# Nanobody mutations at the surface of a bacterial NifU domain

The nanobody covered a surface formed mainly by two helical stretches and their neighboring glycine-rich loops, largely nonpolar but including an aspartate. This surface belonged to a bacterial NIF system FeS cluster assembly NifU C-terminal domain-containing protein. All structures and binding outcomes here were computed predictions, not measurements.

Target sequence: MELNQKVKKIIDGVRPAVQADGGDVELVDVNAQTGVVTVRLHGACVGCALADITVHAGLEQRLRKSIPEITAVKVTA

Starting nanobody: EVQLQESGGGLVQAGGSLRLSCAASGSSLIGSLVGWYRQAPGKQREVVAVILFGIFTYYVDSVKGRFTISRDNAKNTVYLQMNSLKPEDTAVYYCNVRPRSNPSDEEWGKGTLVTVSS

Numbering is sequential along each chain, and residues belong to the nanobody unless marked as the target's. In the starting model, CDR2 laid F53, F56 and Y58 against the target, while CDR1 and CDR3 reached its loops. Target D21 made a hydrogen bond with the G31 backbone and a salt bridge with framework residue R71.

1. F53L in CDR2 was predicted to diminish binding sharply. The phenylalanine had nestled among target V18, D21, G23, L41, G43 and A44. The leucine variant could not be placed reliably, so its contacts were unknown, but a flat ring plausibly suited these small loop residues better than a branched side chain.

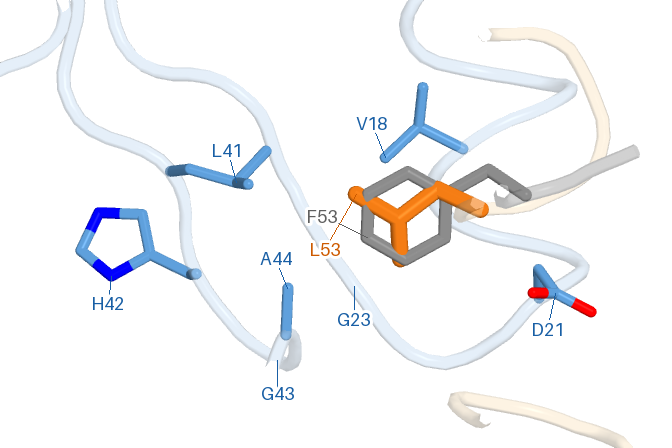
F53L near target V18, G23 and A44, with the old side chain gray, the new one orange and target residues blue. The close-ups each come from a single predicted structure, whose polar contacts are dashed; only those that persist from model to model count as bonds in the text.

2. G54H, also in CDR2, greatly diminished predicted binding. Glycine had only grazed target D21, whereas histidine hydrogen-bonded to it and touched target A17. However, G31 and R71 lost their bonds to that aspartate, suggesting that the bulky ring displaced better interactions than it supplied.

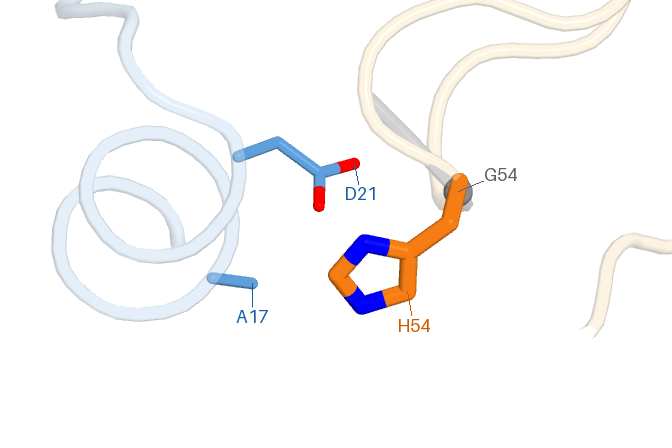
G54H beside target A17 and D21.

3. With F56Y in CDR2, predicted binding diminished steeply. Phenylalanine had sat between the helices, against target V18, V25, T54, V55, G58 and L59. No dependable arrangement emerged for tyrosine, perhaps because burying its hydroxyl in this greasy pocket was costly.

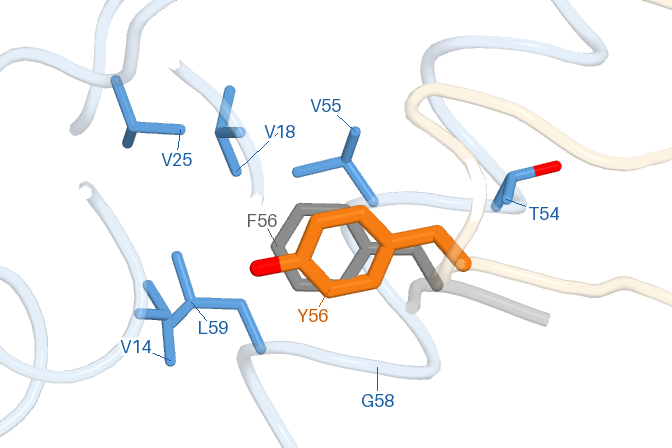
F56Y among target V18, V25, V55 and L59.

4. F56I was predicted to diminish binding severely. Of the ring's pocket contacts, isoleucine kept only target L59, and nearby Y58 shifted from target L50 to target A57. Hydrophobicity alone seemed insufficient without the reach and shape to fill the pocket.

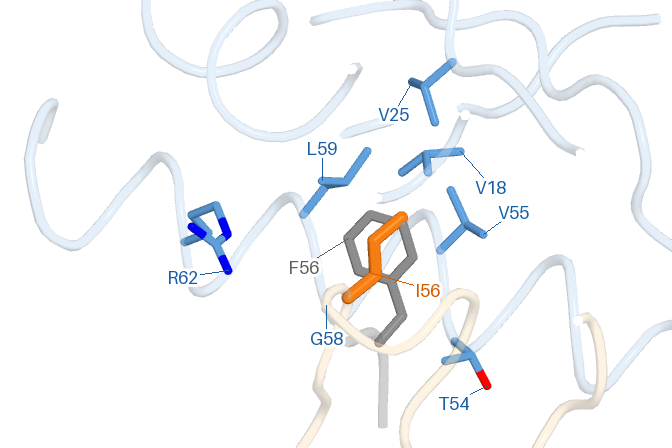
F56I with target V18, T54, G58 and L59.

5. Pairing I30Y in CDR1 with L52Y in CDR2 was predicted to boost binding, and this variant replaced the start as the running best. Y30 kept isoleucine's contact with target D21 and added packing and a hydrogen bond at the target G22 backbone. Y52 retained target A51, reached target V55 and hydrogen-bonded to the backbone of target C45. Exposed loop backbone offers natural partners for tyrosine hydroxyls, which may have outweighed contacts lost by F53 and R100. This comparison could not divide the credit between the mutations.

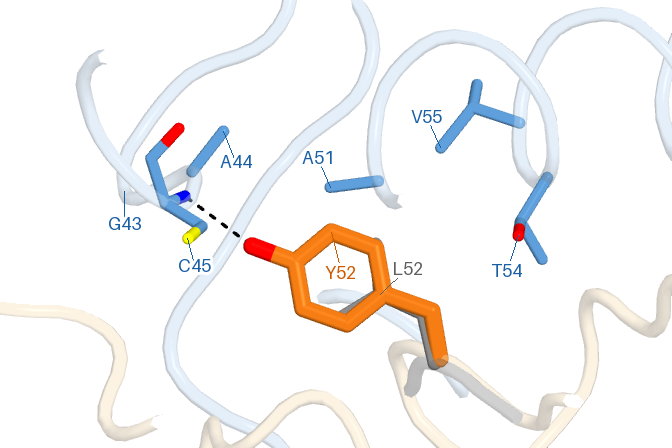
L52Y near target C45, A51 and V55.

6. Adding G31L in CDR1 strongly diminished predicted binding. Leucine preserved the backbone bond to target D21 and pressed against target D21 and G22, but Y30 lost its hold on target G22 and F53 left target A44. The added side chain probably crowded its neighbors.

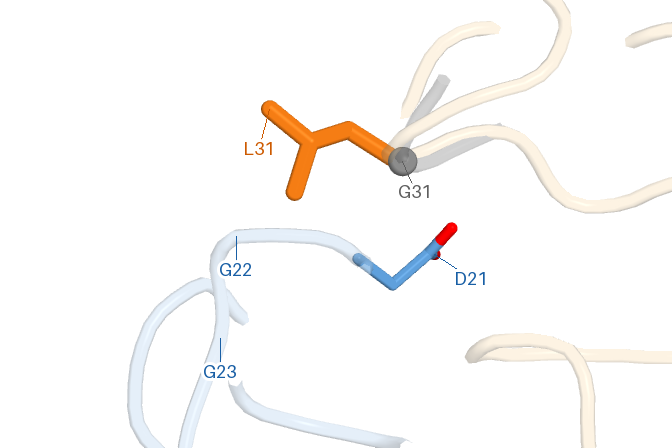
G31L beside target D21, G22 and G23.

7. The reversion Y30I, combined with Y58A in CDR2, was predicted to diminish binding. Position 30 gave up target G22, and alanine kept target T54 but no longer reached target I53. R100 regained a hydrogen bond to the target D21 backbone. Losing the coverage of either ring could have caused the decline.

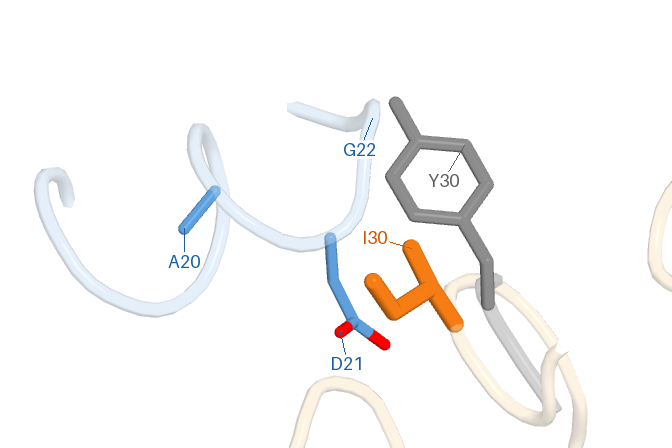
Y30I near target A20, D21 and G22.

8. Together, L33Y in CDR1 and R98N in CDR3 diminished predicted binding by a wide margin. Tyrosine kept leucine's contacts with target L50 and A51, added target C48 and A49, and hydrogen-bonded to the latter's backbone. Position 98 went from brushing target L50 to resting on target C48. Although R100 lost target G43, the contacts were mostly gains and did not explain the result.

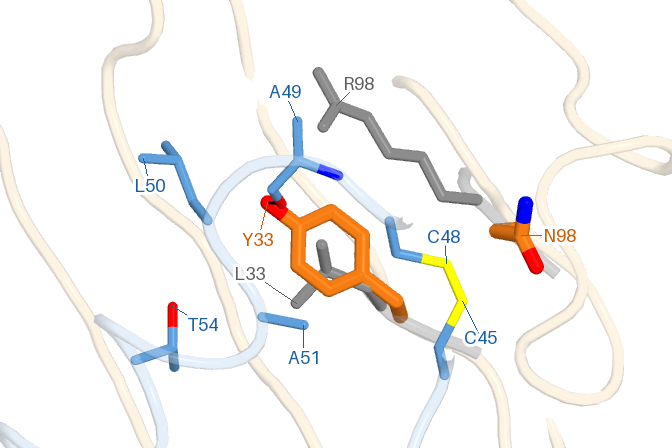
L33Y and R98N with target C48, A49, L50 and A51.

9. F53A was predicted to diminish binding drastically. The ring had rested on target V18, G23 and A44, while alanine only skimmed target A17, V18 and D21. Y52 also lost its bond to target C45. Taken with F53L, this suggested that the ring both filled space and steadied neighboring contacts.

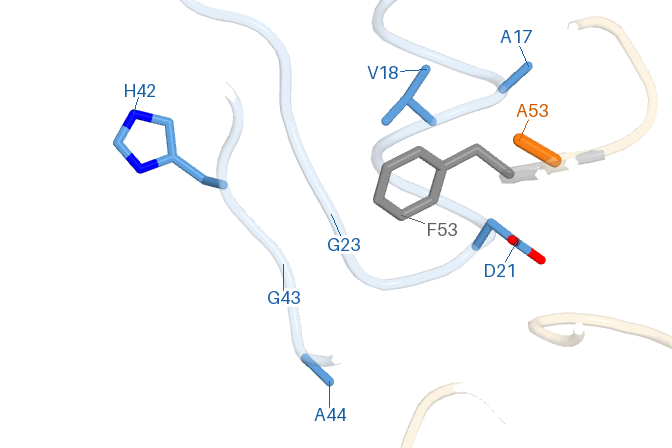
F53A among target V18, D21, G23 and A44.

10. Predicted binding diminished with Y52H. Histidine still touched target A51 but lost target V55 and the hydrogen bond to the target C45 backbone. The shorter ring apparently could not span helix and loop, and this single mutation supported a role for Y52 itself.

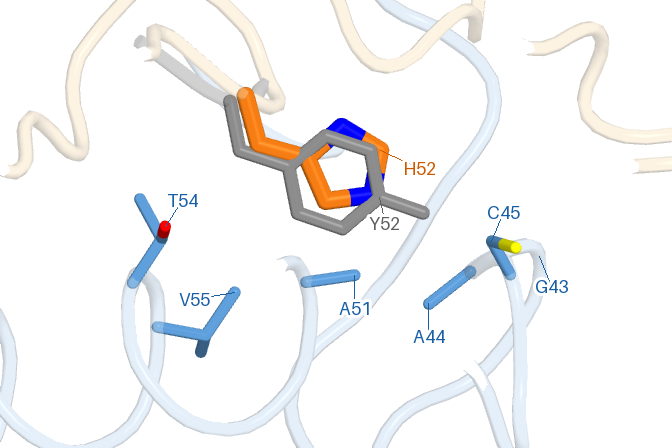
Y52H near target C45, A51 and V55.

11. Y30F left predicted binding essentially unchanged, so the running best kept tyrosine. Phenylalanine still lay against target D21 and G22 but could not hydrogen-bond to the latter's backbone. That bond therefore seemed to contribute little.

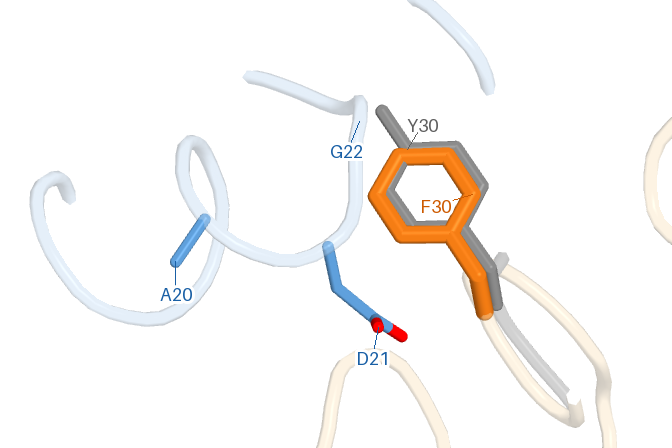
Y30F beside target A20, D21 and G22.

12. The CDR3 pair P99Y and R100L was predicted to diminish binding greatly. Neither proline nor tyrosine at 99 made lasting contact with the target. At 100, leucine exchanged arginine's hydrogen bond to the target G22 backbone and its contact with target G43 for packing against target C45, while P103 lost target C48. That exchange or an altered loop shape might have been responsible.

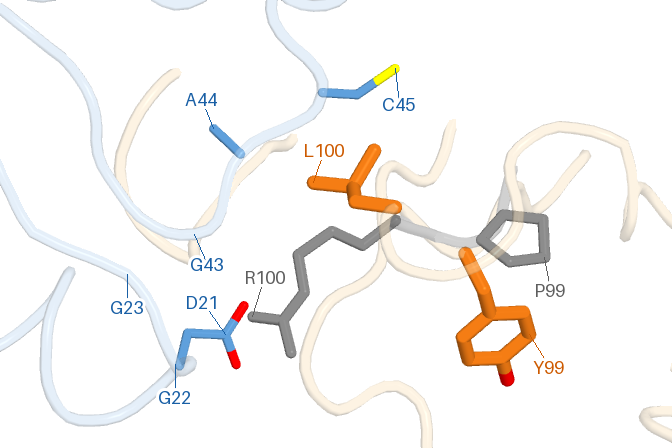
P99Y and R100L with target G22, G43 and C45.

13. With P99R, predicted binding held roughly steady, and the mutation was not carried forward. Unlike proline, arginine brushed target C45. R100 gained contact with that cysteine as P103 lost it, and also bonded to the target D21 backbone. Proline thus appeared dispensable, although this did not show that tyrosine was harmless there.

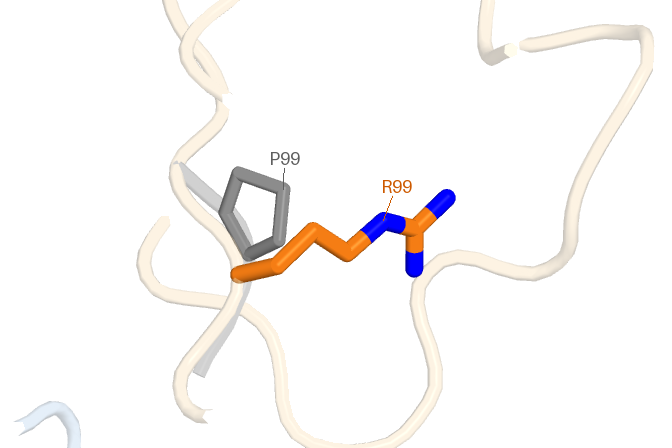
P99R, with no target residue close enough to be drawn.

14. G54N was predicted to boost binding and joined Y30 and Y52 in the running best. Where glycine had scarcely met the target, asparagine rested against target A17 and D21 and hydrogen-bonded to the former's backbone. R100 lost target G43, but the G31 and R71 bonds that histidine had disrupted survived. A compact, neutral amide seemed to fit beside them.

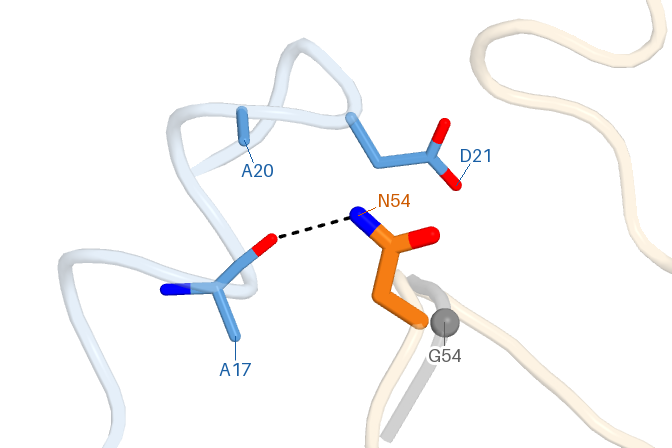
G54N near target A17, A20 and D21.

15. R100F boosted predicted binding and was added to the running best. Arginine's packing and hydrogen bond at target G22 gave way to ring contacts with target D21 and C45. Elsewhere, Y52 gained packing on target C45, F53 reached target G43, and F56 traded target V25 for target V14. Y30 lost its hydrogen bond and L33 left target L50. A broad ring may have covered the loops well enough to repay these losses. Leucine had also reached target C45, but only alongside P99Y, which prevented a clean comparison.

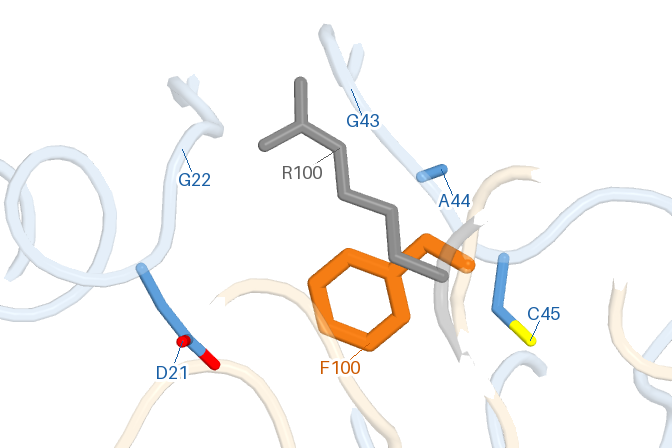
R100F with target D21, G22 and C45.

16. N54D was predicted to diminish binding heavily. Asparagine had bonded to the target A17 backbone beside target D21, whereas the aspartate variant yielded no trustworthy placement. An aspartate side chain is similar in size but normally cannot donate a hydrogen bond, and its negative charge probably repelled target D21.

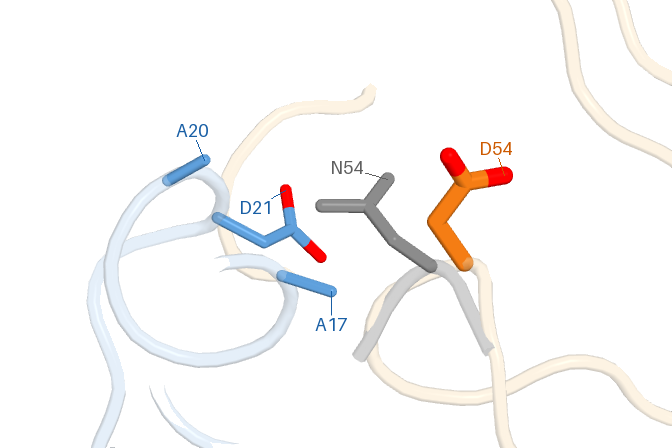
N54D beside target A17, A20 and D21.

The overall best was variant 15, carrying I30Y, L52Y, G54N and R100F. Its interface was modeled with confidence, and together these mutations were predicted to boost binding greatly over the start.

Final nanobody: EVQLQESGGGLVQAGGSLRLSCAASGSSLYGSLVGWYRQAPGKQREVVAVIYFNIFTYYVDSVKGRFTISRDNAKNTVYLQMNSLKPEDTAVYYCNVRPFSNPSDEEWGKGTLVTVSS

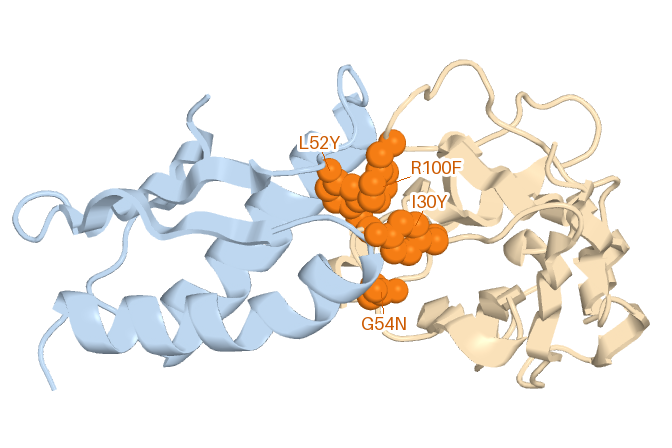
The whole final complex, with the target pale blue, the nanobody pale orange and side chains that differ from the start as orange spheres.

Against this target, the predictions favored an aromatic CDR2 core: F56 between the helices, F53 against the glycine-rich loops, and Y52 linking a helix to the target C45 backbone. They also favored phenylalanine at 100 and a small, neutral hydrogen-bond donor, asparagine, at 54, with the G31 and R71 bonds to target D21 intact. Tyrosine and phenylalanine served about equally at 30, as did proline and arginine at 99.

The predictions argued against smaller side chains at 53 or 56, a hydroxyl at 56, histidine at 52, bulk at 31 or 54, and negative charge beside target D21. Keeping L33, Y58 and R98 was the cautious choice, since each was changed only as part of a pair. Overall, the models favored well-fitted rings and undisturbed bonds around the target's aspartate over simply adding contacts.